Designing a nanobody against a PaaI family thioesterase

The target is a PaaI family thioesterase from Bacteroidales, or possibly one domain of it: MEEKEHIHYDQFAKNSGIKLVEAKNGEAIAKMEIRNMHLNGLNLVHGGALFTLADFTLGAAVNSLGGAHVTMSASIHYVKSAKEGTLIGISKQVSAGRTIATYDVEIRLEATNDLIAIVRGNSFKKS

The site spans several strands and an adjoining loop, and the nanobody facing it starts as: QVQLQESGGGLVQPGGSLRLSCAASGTLADRFALGWYRQAPGKERELVASIFGEDDTTYAESVEGRFTISRDNVKNTLYLQMNSLKPEDTAMYYCRDWQSGSWGQGTQVTVSS

Co-folded model of the target and the binder:
Amino acid sequence: MEEKEHIHYDQFAKNSGIKLVEAKNGEAIAKMEIRNMHLNGLNLVHGGALFTLADFTLGAAVNSLGGAHVTMSASIHYVKSAKEGTLIGISKQVSAGRTIATYDVEIRLEATNDLIAIVRGNSFKKS
Amino acid sequence: QVQLQESGGGLVQPGGSLRLSCAASGTLADRFALGWYRQAPGKERELVASIFGEDDTTYAESVEGRFTISRDNVKNTLYLQMNSLKPEDTAMYYCRDWQSGSWGQGTQVTVSS
């Protein structure tokens, strides 16, 4: 099973407006234009939307190594609020074993390069 | 690690043109997300233009129609063509590789009558 096939069928990410820029050699970049659907009751980007972008980016990165992987655990730290513009998710591989990989994902605002959130996550290879 | 080096800045009169170059120590063809940012004295660094993938370009509203980002993977160089320069374009210009998080050291552009 190809890693790009899993990414192309991610309906939650698609409906959230997440676009894959590239996934190659265990790293990935994705982007999401902030729309009204992403905002919480304070008109700031919902923490769940930020997590979705980060989880998608992590999955794209690890699946570019081949096989099918799922997120086993992740923690997110929200550093700065955002309300408009384009968010960029950038993976950084911390380690990759045969079965378990660990990644950092930064979410930054394209216009200012401000750090909005950071995620550390672990993936598990299912097949 | 990608090392980035900008060049092509200088002093120019309003209405003039400059072409900035950013040389990369690695292979630019493998870079998915590149851009130019600028920082004027006392201000925050801000996006000027980006190119994600092959042709997904974004420009700051203040430069749209005047500046063009491009890349030459054979010469391993990212370019910013700046036309119709204005005093408010005066800043240190930095190239950025999103994938590695690297910045160049910057090249100064000064637009003065």

Both chains are numbered sequentially, without an antibody numbering scheme. The target's strands present hydrophobic V21, I29, I88 and I90 among charged E22, K24, K31, K92 and R108, and its loop runs from E110 to N113. Every structure and binding outcome here is a computed prediction, and none comes from an experiment. Each trial mutates the current lead, initially the starting design. Mutations always refer to the binder.

What does D56G do in CDR2? Its predicted effect is strongly negative, so it is dropped. Binder D56 forms a salt bridge with target K31, whereas glycine keeps no lasting contact. Losing that charge pair probably accounts for much of the cost.

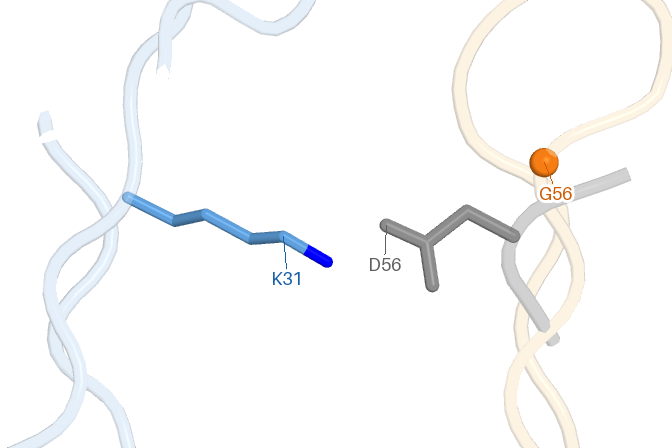
D56G beside target K31, with the old side chain in gray, the new in orange and target residues in blue. Only one of the repeated predictions is pictured each time, with dashes for its possible hydrogen bonds; the text goes by what most predictions agree on, which may be fewer bonds.

How does D30Q fare in CDR1? The score is essentially unchanged, and D30 stays. Its salt bridge with target K24 shrinks to a glancing contact with neutral glutamine, suggesting that this charge pair contributes little.

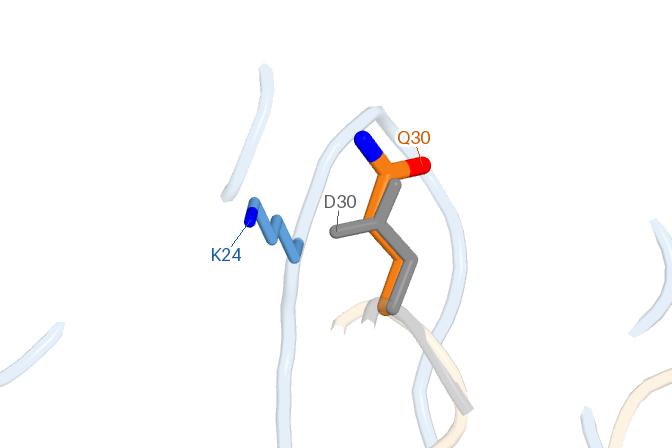
D30Q beside target K24.

What follows from F52Y/D56T in CDR2? The pair is inferior by the score and is discarded. Binder F52 rests against target V21, K31 and I88. Tyrosine keeps only V21 of these and hydrogen-bonds to target E110, which loses its bond to binder S50. Threonine also gives up the salt bridge to K31, so either mutation could be responsible.

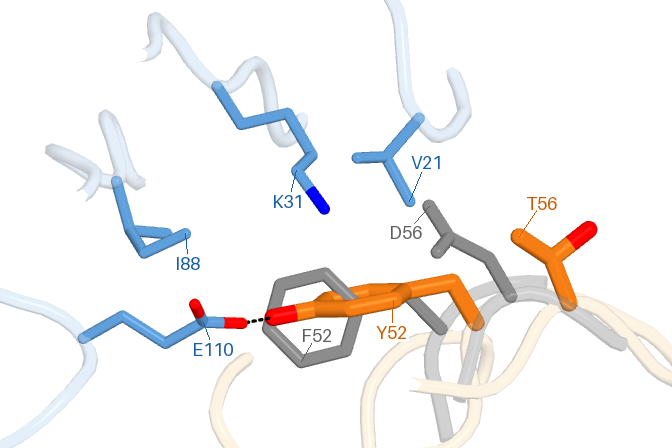
F52Y/D56T with target V21, K31, I88 and E110.

What happens with D30Y? The predicted effect is large and negative, leaving the current lead in place. Tyrosine only grazes target K24, while binder Y37 gains contact with target N113. Since glutamine loses the same salt bridge harmlessly, the contacts do not explain this result.

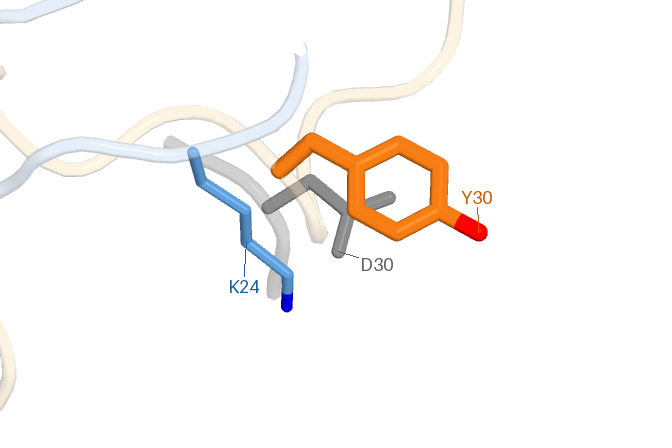
D30Y beside target K24.

How does F32P/W98Y, in CDR1 and CDR3, compare? It is superior by the score and becomes the current lead. Proline keeps contact with target E22 but leaves K24. Tyrosine stays against target I88 and I90, shedding tryptophan's contacts with R108, E110 and N113. Meanwhile, binder Y37 meets target N113, and binder Q99 hydrogen-bonds to the backbone of target S91. The smaller residues may let their neighbors settle closer, though neither can be credited alone.

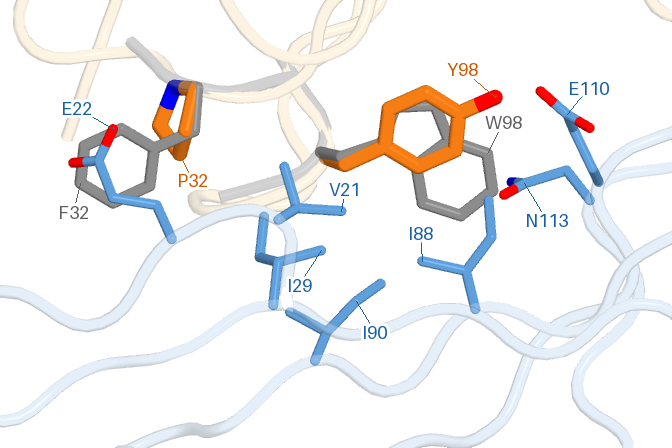
F32P/W98Y with target E22, I88, I90, E110 and N113.

What comes of T58Y/G101D, in CDR2 and CDR3? This variant is far inferior by the score and is set aside. Tyrosine lies against target E110, as threonine does. Aspartate replaces glycine's faint contact with target K92 with a salt bridge to R108, while binder Y37 loses target N113. These changes hardly explain so large a drop, but they show that a new salt bridge guarantees no gain.

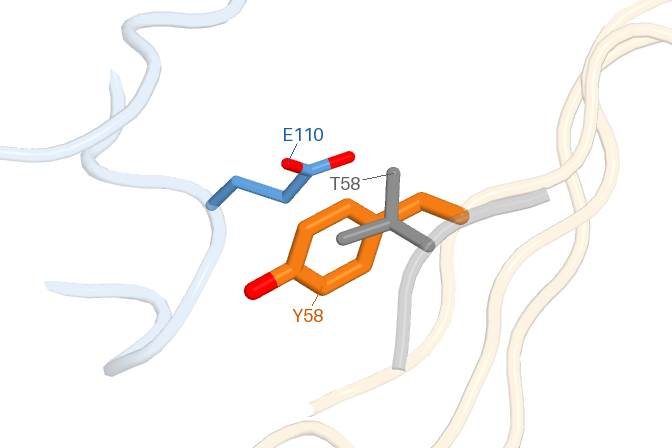
T58Y beside target E110.

What does S50H change in CDR2? The predicted effect is negative, so serine remains. Histidine preserves the hydrogen bond to target E110 and also presses against it, and binder Y37 reaches target T112. However, binder F52 loses target I88, a hydrophobic contact that may outweigh those additions.

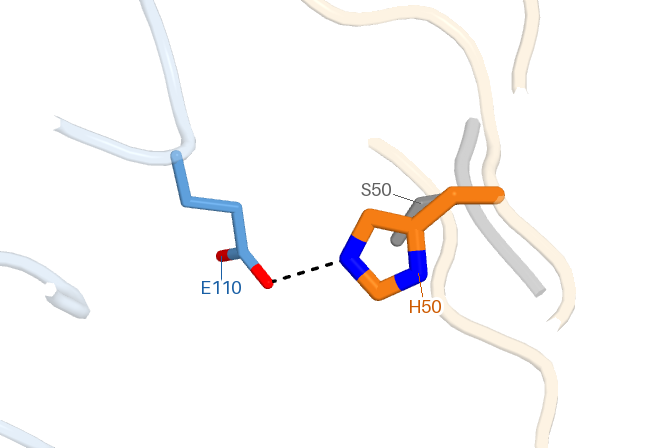
S50H beside target E110.

How does P32Y/F52I/T57I/T58S perform across CDR1 and CDR2? By the score it is far inferior, and it is rejected. In the current lead, P32 meets target E22, F52 covers target V21, K31 and I88, T58 meets target E110, and T57 has no stable partner. The variant cannot be placed reliably, so its contacts offer no explanation.

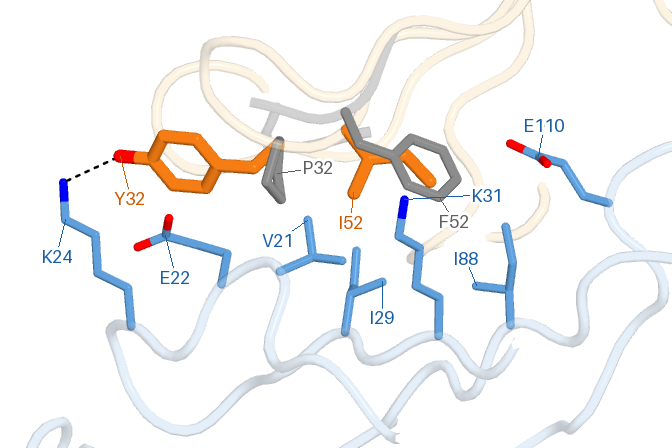
P32Y/F52I with target V21, E22, K31 and I88.

What about F52M alone? The predicted effect is roughly neutral, and phenylalanine is retained. Methionine still touches target V21 and I88 but leaves K31, while binder Y98 slips off I88. A flexible hydrophobic chain apparently can stand in for the ring.

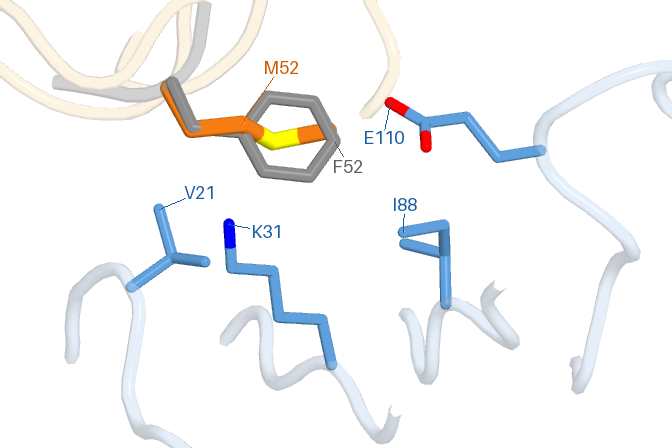
F52M with target V21, K31, I88 and E110.

Where does P32M/F52W/R96Q/Y98F land? It is inferior by the score and goes no further. Tryptophan leaves target K31 but spreads over V21, I29, I88 and E110, hydrogen-bonding to the last. Methionine only brushes target E22. In CDR3, glutamine loses arginine's hydrogen bond to target N113, and phenylalanine loses close contact with target I88 and I90. The loosening may outweigh the gains at position 52.

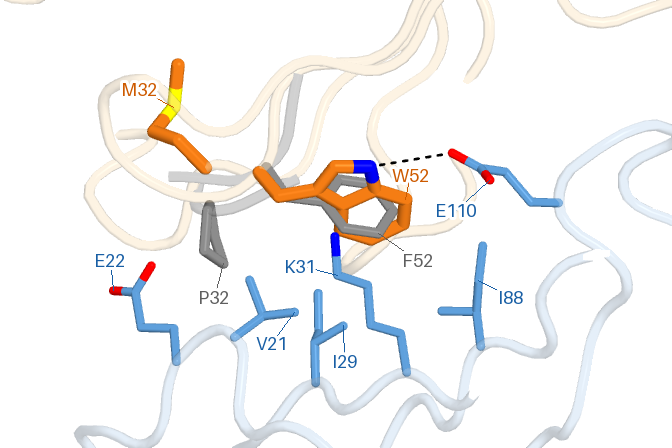
P32M/F52W with target V21, E22, I29, I88 and E110.

What results from D30H/T58N? The score stays about level, and neither mutation is kept. Histidine abandons the salt bridge to target K24, while asparagine turns threonine's contact with target E110 into a hydrogen bond. Unless these offset each other, the bridge from position 30 again looks dispensable.

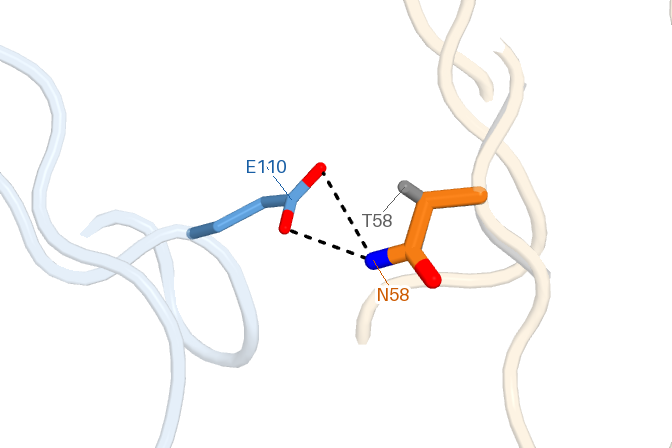
T58N beside target E110.

What does R96W do? Its predicted effect is positive, and it joins the current lead. Arginine hydrogen-bonds to target N113 but holds a positive charge near target R108. Tryptophan loses the bond yet still lies against N113, and binder P32 gains target I29. Removing repulsion while keeping a large side chain is a plausible explanation.

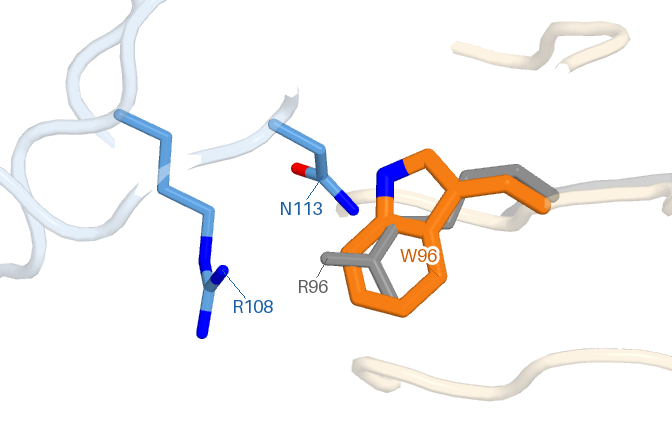
R96W with target R108 and N113.

How does P32Y/S50N/W96L/Y98A turn out? It proves far inferior by the score and is dropped. Tyrosine adds target K24 to proline's contacts with E22 and I29, and asparagine preserves the hydrogen bond to target E110. But leucine scarcely reaches target N113, alanine leaves target I88 and only skims I90, and binder T58 loses E110. Stripping the aromatic rings from CDR3 is a likely cause, though it is not isolated.

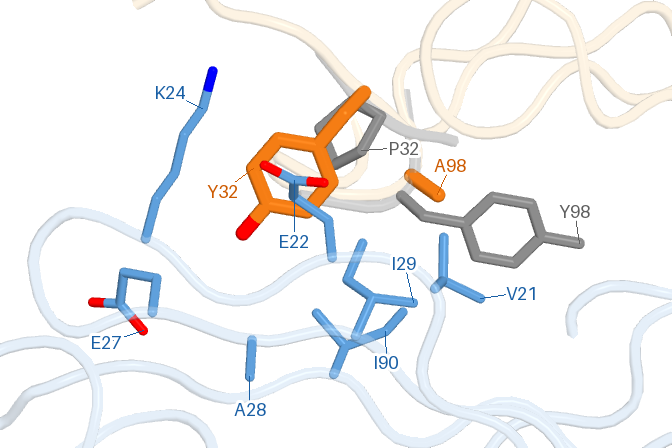
P32Y/Y98A with target E22, K24, I29 and I90.

And D56E/T58Y/W96E/Q99F? The predicted effect is sharply negative, so the current lead stands. The original residues contact target K31, E110, N113 and I29, respectively. The variant has no trustworthy modelled arrangement, so whether glutamate pairs with target K31 or R108 is unknown, as is the cause of the drop.

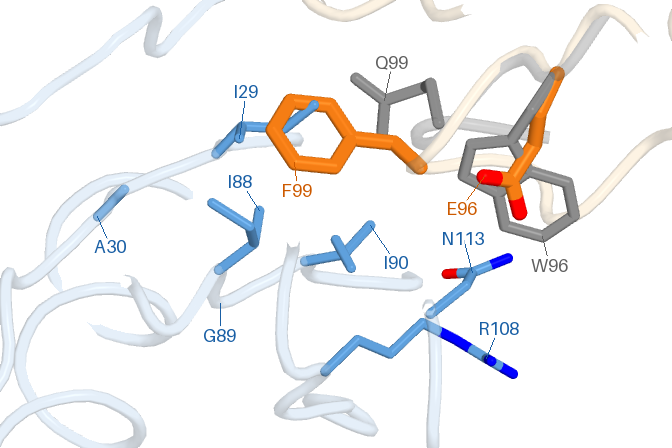
W96E/Q99F, overlaid on the earlier design's pose, with target I29, I90, R108 and N113.

What is the effect of D30R/S50Y/F52L/Y98W? The combination is superior by the score and takes over as the current lead. Aspartate by now only grazes target K24, whereas arginine forms a salt bridge with target E22, despite K24's like charge nearby. Tyrosine keeps serine's hydrogen bond to target E110, adds another to K31, and lays its ring against I88 and E110. Leucine trades target V21 for I29 while keeping K31 and I88, and tryptophan still covers target I88 and I90.

Elsewhere, binder E54 gains a salt bridge to target K24 and a backbone hydrogen bond to target E22, and binder Y37 meets target T112, while binder P32 and T58 lose their contacts. Tyrosine's ring and hydroxyl seem suited to this mixed hydrophobic and charged patch, but no single mutation can claim the gain.

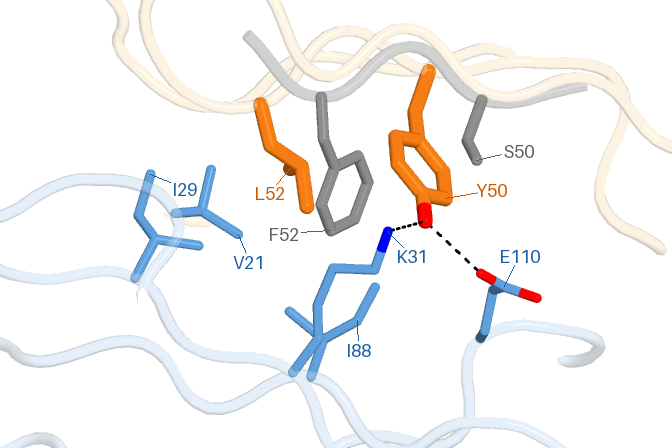
S50Y/F52L with target V21, I29, K31, I88 and E110.

How does W96F compare? The predicted effect is strongly negative, and tryptophan stays. In the current lead it lies against target R108 and N113, whereas phenylalanine reaches only N113. Binder Q99 gains target I90, but in the framework Y37 loses target T112, and L47 loses both its contact with target E110 and its backbone hydrogen bond to target A111. The larger ring may help seat the framework against the loop.

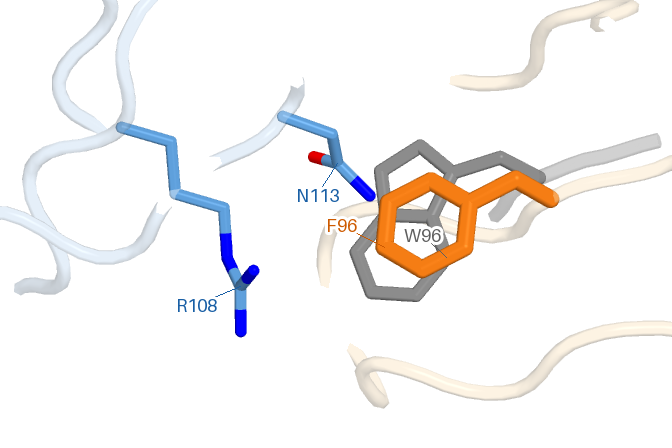
W96F with target R108 and N113.

What does R30D/D56S/W98V/Q99V bring? It is far inferior by the score and is discarded. The replaced residues supply salt bridges to target E22 and K31, cover for target I88 and I90, and a hydrogen bond to the backbone of target S91. Removing them together probably costs too much, although the variant's placement is too uncertain to show new contacts.

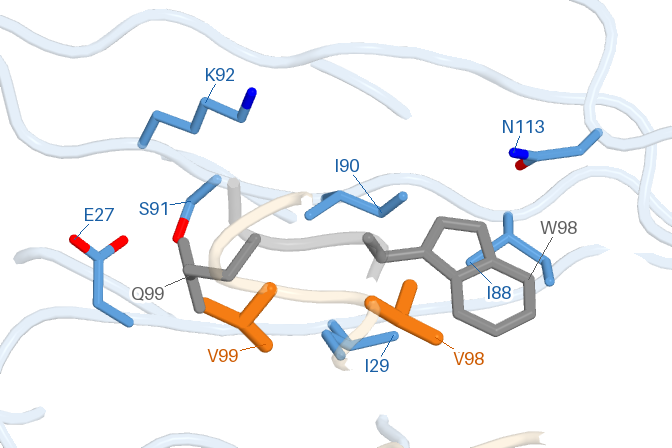
W98V/Q99V with target I88, I90 and S91.

The best design overall is D30R/F32P/S50Y/F52L/R96W, with position 98 back at its original tryptophan. It is far superior to the start by the score, and its interface is predicted with confidence: QVQLQESGGGLVQPGGSLRLSCAASGTLARRPALGWYRQAPGKERELVAYILGEDDTTYAESVEGRFTISRDNVKNTLYLQMNSLKPEDTAMYYCWDWQSGSWGQGTQVTVSS

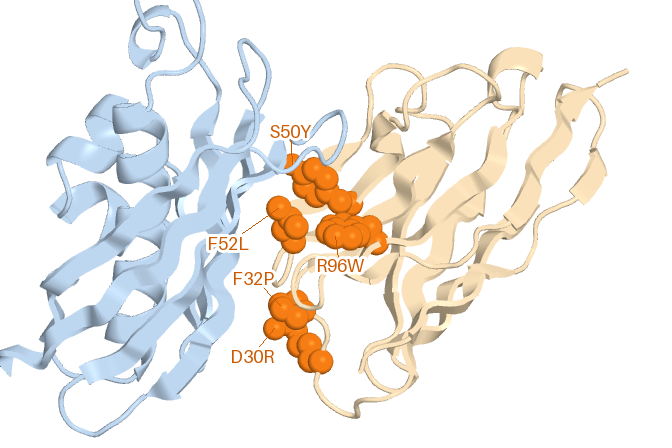
The final complex, with the target in pale blue, the binder in pale orange and side chains that differ from the start as orange spheres.

The predictions favor a binder that engages both the strands and the loop. In CDR2, they favor aspartate at 56 opposite target K31, and a hydrophobic residue at 52 against target I88, best seen as leucine alongside tyrosine at 50. In CDR3, they favor tryptophan at 96 against target R108 and N113, tryptophan or tyrosine at 98 over target I88 and I90, and glutamine at 99 near target S91. Framework Y37, L47 and W103 hold the loop, while binder R30 and E54 complement target E22 and K24.

Position 30 accepts several polar residues, but the predictions disfavor tyrosine there, as they do histidine at 50, loss of the acid at 56, and arginine or a smaller ring at 96. Small aliphatic residues at 98 also look risky, though they appear only alongside other mutations.